Q: The target is Mini-ribonuclease 3 from Cyanophyceae.

Target sequence: MAELPSKTSTSLQWLLQFSAQSSTAALTPEQVNALSPVALAYIGDAVYELFVRGSFLLPPKRIQAFHQQVVNQVRAEQQARQVQLLLPLLTDTEQDLLRRGRNASSRGPRRVDSQIYQQSTGFEALVGYLYLTDLGRLVELLSVLDLSTPPPNA

Starting minibinder: DDDDDDELRKIRDYARQATNDIIGAIEKRKKDDGIDDEEFTDREIRLLIAPAQIQVELLLFFLRKMANQ

The two are predicted to dock like this:
């Protein structure tokens, strides 16, 4: 315990502990492969939100600053940018899952720019899939993200 | 067919509403107490992550059910 983790590293350790303490039995690989990309995106949305909130818990700050930081990171536009950062690191299987998630989102809500929504759904499906099948790989990919940096300027 | 997707969406919507309610309650209490600009406490931090934690647990339960059909 000689190293002080970054706030992202602390959130990742907490996510690992949360997953290990879950009262719900883990799904088998066969069970996960039976889930639709939309179903995977729902769990990915929740897991990513938990990771993002965990990343902004420290240092303590005003609640509106916390809320705004979380909103800025979980919105579909930012998720679409994050998937671009991850693309060169993804395996063929992971890229296939992104594509499947994008394609499945064609039945999603119309109130959001459809291309951005499709990309964010792909990102969430990937997060969900890895949470259920390879948490270590998910942690590896999430560690690449820099949540302390504001979204890029226009 | 889409009944399972409706349940997943309801879980997400409940978690989002709970989050908004918690943020609103914290803001109102801080305003009423004259501490609107103060940093949140450890208890408030736990309240702010609880809806996402519960959402993950509920989703795991229903996803397992769906996969066991």
């Amino acid at each position: 315990m000689a190293e002080l983790p970054s706030k992202t590293s602390t959130s990742l350790q907490w996510l690992l502990q949360f997953s290990a303490q879950s009262s719900t039995a883990a799904l088998t690989p066969e069970q996960v492969n039976a889930l639709s990309p939309v179903a995977l995106a729902y769990i990915g949305d929740a897991v990513y939100e938990l990771f993002v909130r965990g990343s902004f818990l420290l240092p303590p700050k005003r609640i509106q600053a916390f809320h705004q930081q979380v909103v800025n990171q979980v919105r579909a536009e930012q998720q679409a940018r994050q998937v671009q950062l991850l693309l060169p690191l993804l395996t063929d299987t992971e890229q296939d899952l992104l594509r499947r998630g994008r394609n499945a989102s064609s039945r999603g809500p119309r109130r959001v720019d459809s291309q951005i929504y499709q990309q964010s759904t792909g990102f969430e499906a990937l997060v969900g899939y890895l949470y259920l099948t390879d948490l270590g790989r998910l942690v590896e990919l999430l560690s690449v993200l820099d949540l302390s940096t504001p979204p890029p300027n226009a | 067919d889409d009944d399972d997707d409706d349940e997943l969406r309801k879980i997400r919507d409940y978690a989002r509403q709970a989050t908004n309610d918690i943020i609103g309650a914290i803001e109102k209490r801080k305003k009423d107490d004259g501490i609107d600009d103060e940093e949140f406490t450890d208890r408030e931090i736990r309240l702010l992550i609880a809806p996402a934690q519960i959402q993950v647990e509920l989703l795991l339960f229903f996803l397992r059910k769906m996969a066991n059909q």

A: All structures and outcomes here come from computational predictions of the binding interface, not from measurements.

Q: The first mutant changes binder leucine 8 to phenylalanine, threonine 19 to glutamate and glutamate 39 to asparagine. The originals touch target Ala39 and Tyr42, Arg53, and Pro60 and Lys61, respectively. What happens to affinity?

A: Predicted affinity falls, so the starting design remains the template. Phe8 keeps its contacts, but Asn39 only grazes the target's Pro60. Glu19 forms a salt bridge with target Arg53 yet sits near the like-charged Glu49, which may cancel the benefit.

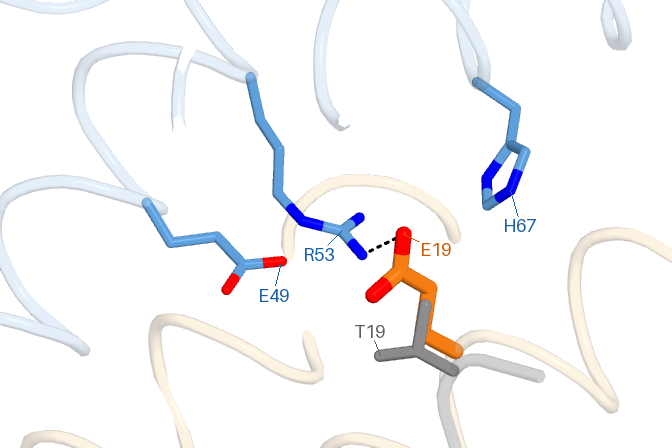
Threonine 19 to glutamate near target Glu49, Arg53 and His67, with the old side chain gray, the new orange and target residues blue. These views use one predicted model apiece and draw its polar contacts as dashes; the text goes by what most predictions agree on, which may be fewer bonds.

Q: Rate arginine 12 to tyrosine, glutamate 38 to leucine and leucine 48 to methionine together. Arg12 rests on target Tyr42, Glu38 brushes Arg62, and Leu48 packs against Ile63 and Phe66.

A: The combination is predicted to hurt badly. No reliable binding pose emerges, so contacts cannot explain the loss.

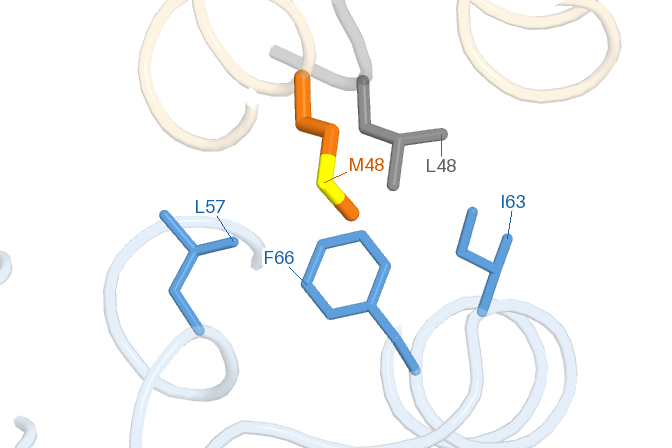
Leucine 48 to methionine, with target Leu57, Ile63 and Phe66.

Q: Binder Thr19 hydrogen-bonds to target Arg53. How does threonine 19 to leucine affect the bound state?

A: Its predicted stability is essentially unaltered, and the template stays. Leucine still leans on Arg53 without the hydrogen bond, suggesting that bond is dispensable.

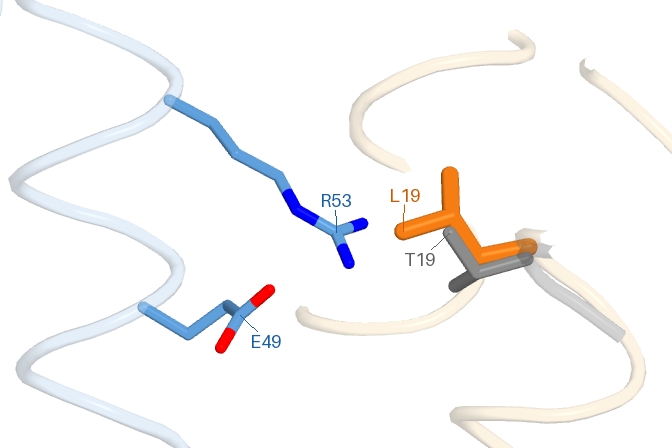
Threonine 19 to leucine, with target Glu49 and Arg53.

Q: Ile23, on the binder's first helix, touches target His67. What does isoleucine 23 to alanine do to affinity?

A: It lowers predicted affinity. Alanine leaves His67 and scarcely reaches Ile63, while the binder's hydrogen bonds to Arg53 and Gln64 disappear. A methyl group is probably too small to seat this helix.

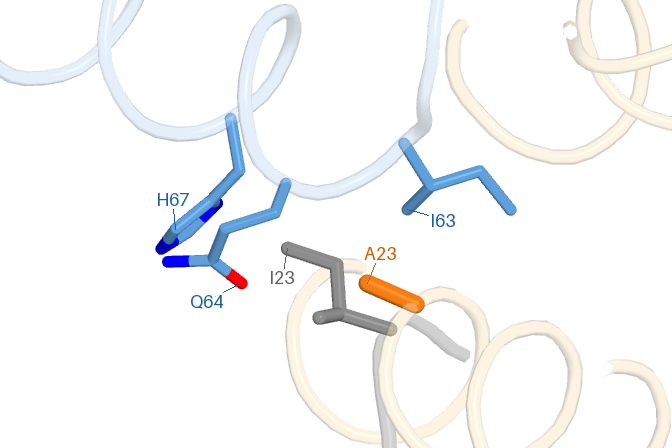
Isoleucine 23 to alanine, with target Ile63, Gln64 and His67.

Q: Gln55, on the binder's second helix, lies against target Ala46. Does glutamine 55 to phenylalanine help, hurt or do neither?

A: It hurts greatly in the prediction. The ring finds no lasting contact with the target, perhaps because a rigid aromatic fits poorly where a flexible polar chain lay.

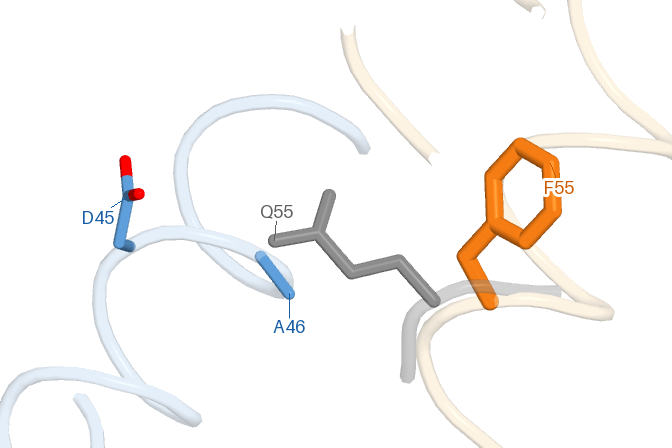
Glutamine 55 to phenylalanine, with target Asp45 and Ala46.

Q: Take leucine 8 to isoleucine, isoleucine 26 to glutamate and phenylalanine 40 to valine. Leu8 touches target Ala39 and Tyr42, and Ile26 touches Ile63. Phe40, in the binder's loop, contacts Pro60, Lys61, Ile63 and Phe66. How does the bound state fare?

A: It is predicted to be strongly destabilised. Ile8 loses the target's Ala39, and Glu26 puts a charge against nonpolar Ile63. Val40 gives up most of the loop's grip, including a backbone hydrogen bond to Lys61. Any of these could contribute.

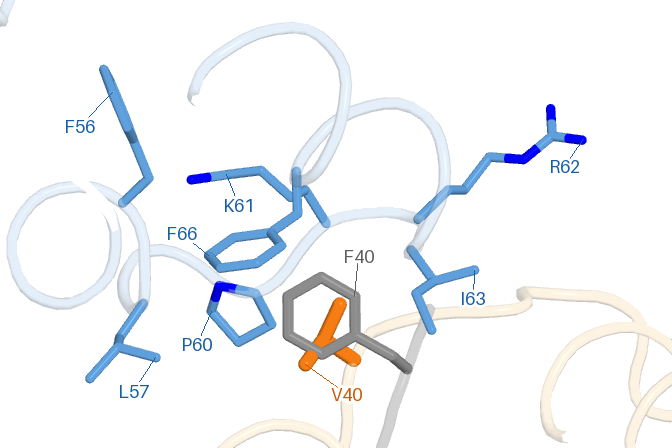
Phenylalanine 40 to valine, with target Pro60, Lys61, Ile63 and Phe66.

Q: What happens to affinity with glutamate 38 to tryptophan, leucine 63 to serine and arginine 64 to tyrosine? Binder Leu63 sits on target Leu35, Ala39 and Ile43, while the other two only skim the surface.

A: Predicted affinity drops sharply. Trp38 gains target Pro60, and Tyr64 gains Gln31 and Leu35, but Ser63 all but leaves its hydrophobic patch. Losing that packing may outweigh the additions, though the mutations are not separated.

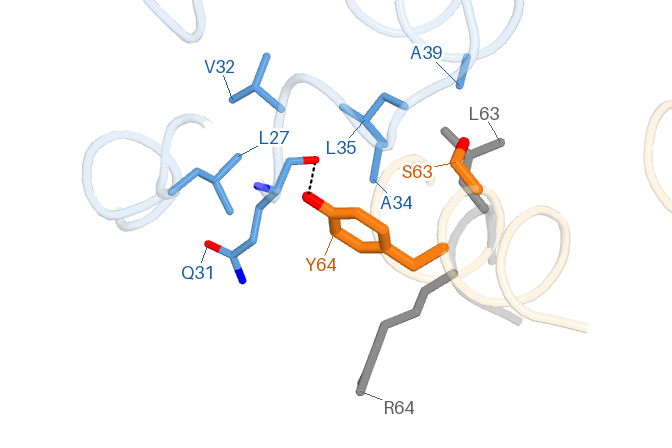
Arginine 64 to tyrosine and leucine 63 to serine near target Gln31, Leu35 and Ala39, with the old binder overlaid on the new pose.

Q: Binder Val56 nestles among target Phe18, Ile43, Ala46, Val47 and Tyr131. How would you rate valine 56 to leucine?

A: Neutral, by prediction, so valine stays. Leucine meets the same residues, suggesting this pocket accepts a slightly larger aliphatic side chain without rewarding it.

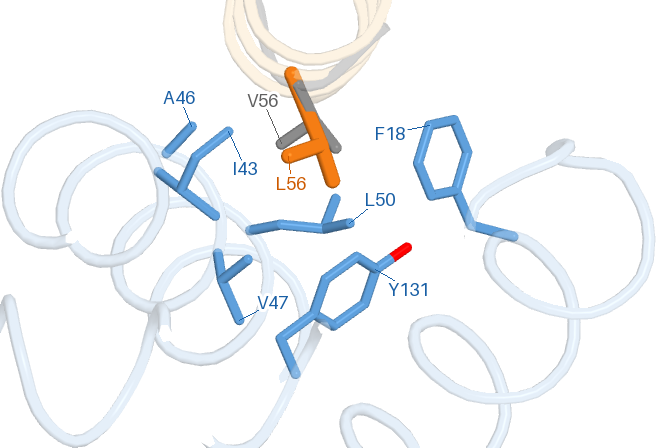
Valine 56 to leucine, with target Phe18, Ile43, Ala46, Val47 and Tyr131.

Q: Consider isoleucine 23 to serine, leucine 48 to glutamate and glutamine 53 to phenylalanine. The originals touch target His67, Ile63 and Phe66, and Phe18 and Leu50, respectively. What is the impact on the bound state?

A: It is severely destabilised in the model, with no dependable pose. Making two hydrophobic contact residues polar is a plausible cause, but there are no contacts to confirm it.

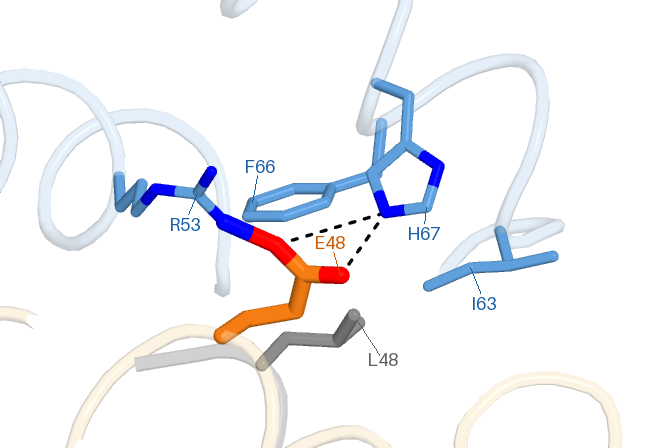
Leucine 48 to glutamate, with target Arg53, Ile63, Phe66 and His67.

Q: Binder Glu27 touches target Ile63 and hydrogen-bonds to Gln64. What does glutamate 27 to serine do to affinity?

A: Predicted affinity holds steady, and the template is unchanged. Serine keeps the hydrogen bond, so glutamate's length and charge seem unnecessary.

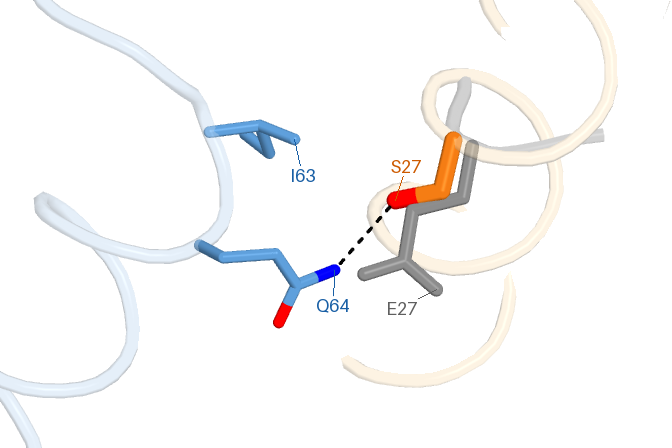
Glutamate 27 to serine, with target Ile63 and Gln64.

Q: Glu57, on the binder's second helix, lies against target Phe18 and hydrogen-bonds to Ser22. How does glutamate 57 to arginine rate?

A: It is predicted to help, and this mutant becomes the template. Arg57 keeps Phe18 but loses Ser22 in this model, while binder Ile49 trades target Trp14 for Leu50. Arginine may suit the aromatic ring better than a carboxylate does, though the contacts offer no clear explanation.

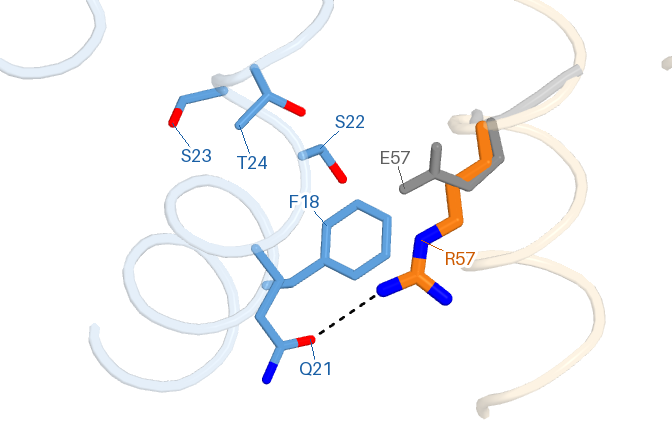
Glutamate 57 to arginine, with target Phe18 and Ser22.

Q: Binder Arg64 just brushes target Ala25, Leu27 and Gln31. How does arginine 64 to histidine affect the bound state?

A: The modelled complex is about as stable, so arginine stays. Histidine settles against Leu27, a contact probably too peripheral to matter.

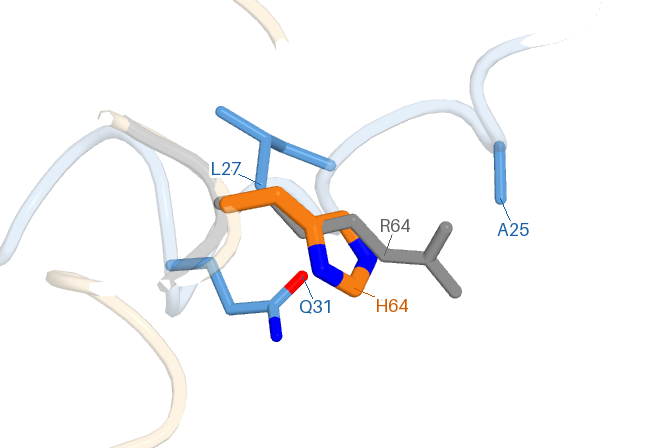
Arginine 64 to histidine, with target Ala25, Leu27 and Gln31.

Q: Now take arginine 16 to lysine, threonine 19 to arginine and phenylalanine 40 to leucine. In this template, Arg16 forms a salt bridge with target Asp45, Thr19 bonds to Arg53, and Phe40 spans Leu57, Pro60, Lys61, Ile63 and Phe66. Does affinity move?

A: Not meaningfully in the prediction, so none is adopted. Lys16 loses the salt bridge, and Arg19 pairs with target Glu49 but approaches the positive Arg53. Leu40 keeps Ile63, Phe66 and the backbone bond to Lys61, which may be all the loop needs.

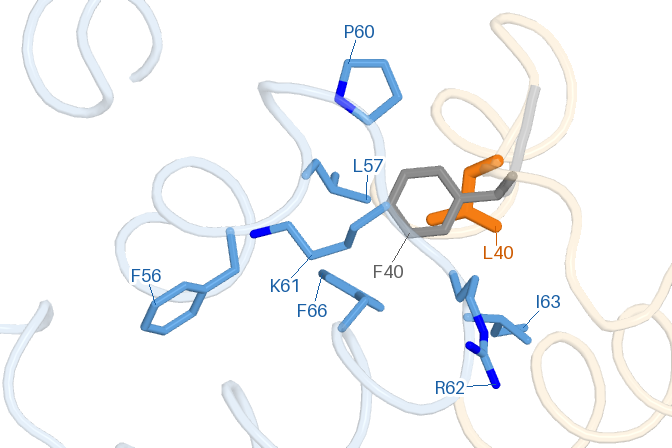
Phenylalanine 40 to leucine, with target Leu57, Pro60, Lys61, Ile63 and Phe66.

Q: Rate leucine 48 to glutamate alone. The leucine packs against target Leu57, Ile63 and Phe66, and its backbone bonds to Arg53.

A: It is predicted to hurt severely. Glu48 gains a salt bridge with Arg53 and a hydrogen bond to His67, but the binder shifts and its first helix loses target Ala39 and Tyr42. Satisfying a charge in this hydrophobic site apparently pulls the binder out of position.

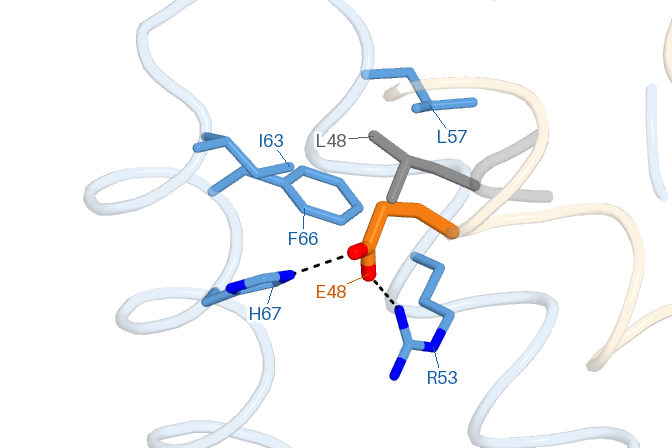
Leucine 48 to glutamate, with target Arg53, Leu57, Ile63, Phe66 and His67.

Q: Binder Ile23 now touches target Ile63 and His67. What is the impact of isoleucine 23 to phenylalanine on the bound state?

A: It is destabilised in the prediction. The ring adds target Phe66, but binder Glu27 loses Ile63. Since alanine also fares worse, the site seems to prefer an intermediate size.

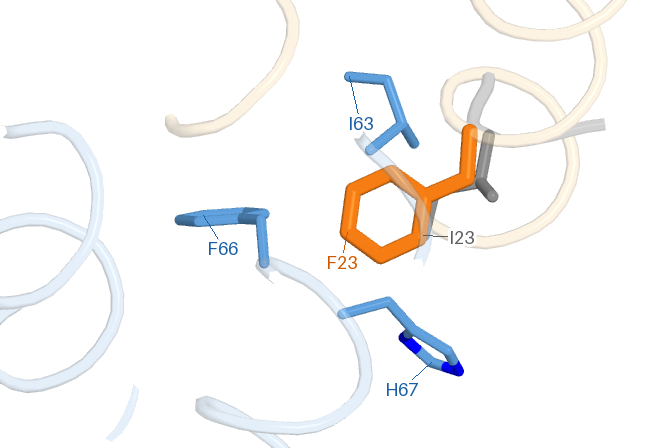
Isoleucine 23 to phenylalanine, with target Ile63, Phe66 and His67.

Q: Binder Gln53 rests on target Phe18. What does glutamine 53 to glutamate do to affinity?

A: Predicted affinity barely changes, and glutamine stays. The similarly shaped glutamate touches Phe18 and Leu50. Elsewhere, the binder's loop gains a salt bridge to Arg62 and loses its backbone bond to Lys61, possibly an even trade.

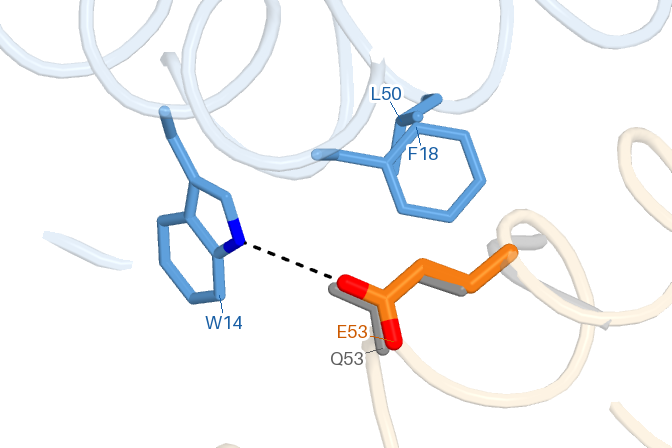
Glutamine 53 to glutamate, with target Trp14, Phe18 and Leu50.

Q: How would you rate arginine 16 to lysine and phenylalanine 40 to leucine with isoleucine 45 to methionine? Arg16 pairs with target Asp45, Phe40 grips the region from Leu57 to Phe66, and Ile45 touches only Leu57.

A: The set is predicted to help and becomes the template. Lys16 and Leu40 behave as before, while Met45 reaches target Leu4, Leu57 and Pro60. That wider hydrophobic contact may explain the gain, but the earlier mutant also differs at position 19, so methionine's share is uncertain.

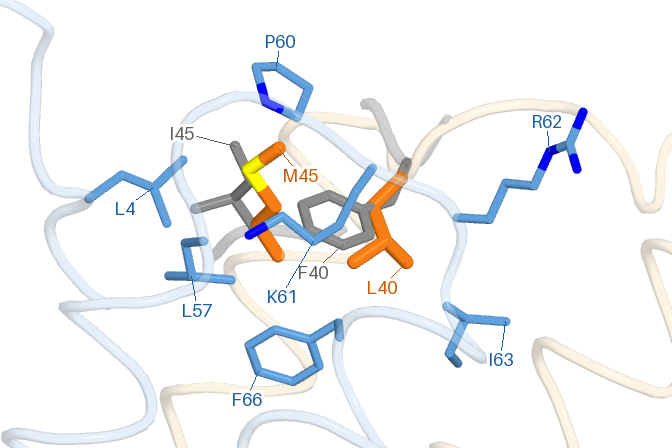
Phenylalanine 40 to leucine and isoleucine 45 to methionine, with target Leu4, Leu57, Pro60, Ile63 and Phe66.

Q: How does the bound state respond to aspartate 42 to phenylalanine, leucine 48 to asparagine and glutamine 53 to serine? The originals touch target Leu4, Phe66, and Phe18 and Leu50, respectively.

A: It is predicted to be greatly destabilised, leaving no trustworthy pose. Every mutant replacing binder Leu48 fares much worse, which makes that change a suspect, though it is not isolated here.

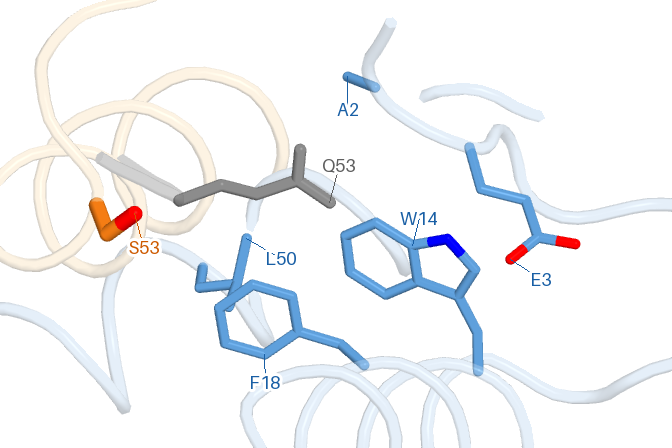
Glutamine 53 to serine near target Trp14, Phe18 and Leu50, with the mutant overlaid on the template's pose.

Q: Which design is best overall?

A: The one carrying glutamate 57 to arginine, arginine 16 to lysine, phenylalanine 40 to leucine and isoleucine 45 to methionine. It is predicted to bind better than the start, with a confidently modelled interface.

Final sequence: DDDDDDELRKIRDYAKQATNDIIGAIEKRKKDDGIDDEELTDREMRLLIAPAQIQVRLLLFFLRKMANQ

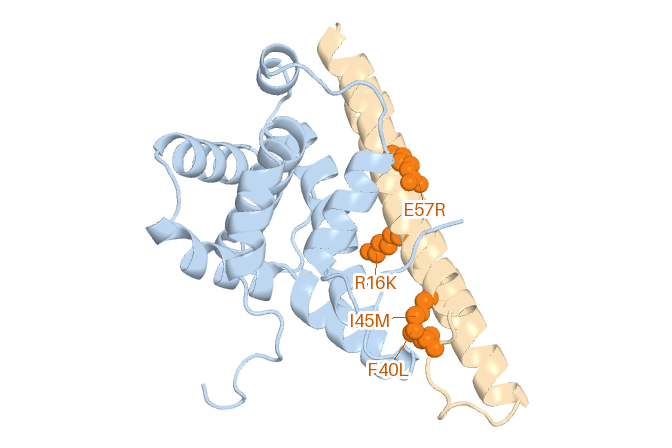
The final complex, with the target pale blue, the binder pale orange and side chains that differ from the start as orange spheres.

Q: What does this target want from a binder?

A: The predictions favor hydrophobic side chains of well-matched size. Around target Ile63, Phe66 and His67, that means binder Leu48, Ile23, and leucine or phenylalanine at 40, whose backbone bonds to Lys61. Along the second helix, they favor valine or leucine in the pocket at 56, arginine at 57 against target Phe18, and glutamine over phenylalanine at 55. Less certainly, they favor Met45 reaching target Leu4 and Pro60, and Leu63 covering Leu35 and Ile43.

Binder positions 19, 27 and 64 look more forgiving. The predictions argue against a negative charge at 48, a much smaller or bulkier residue at 23, and giving up hydrophobic packing for new polar contacts.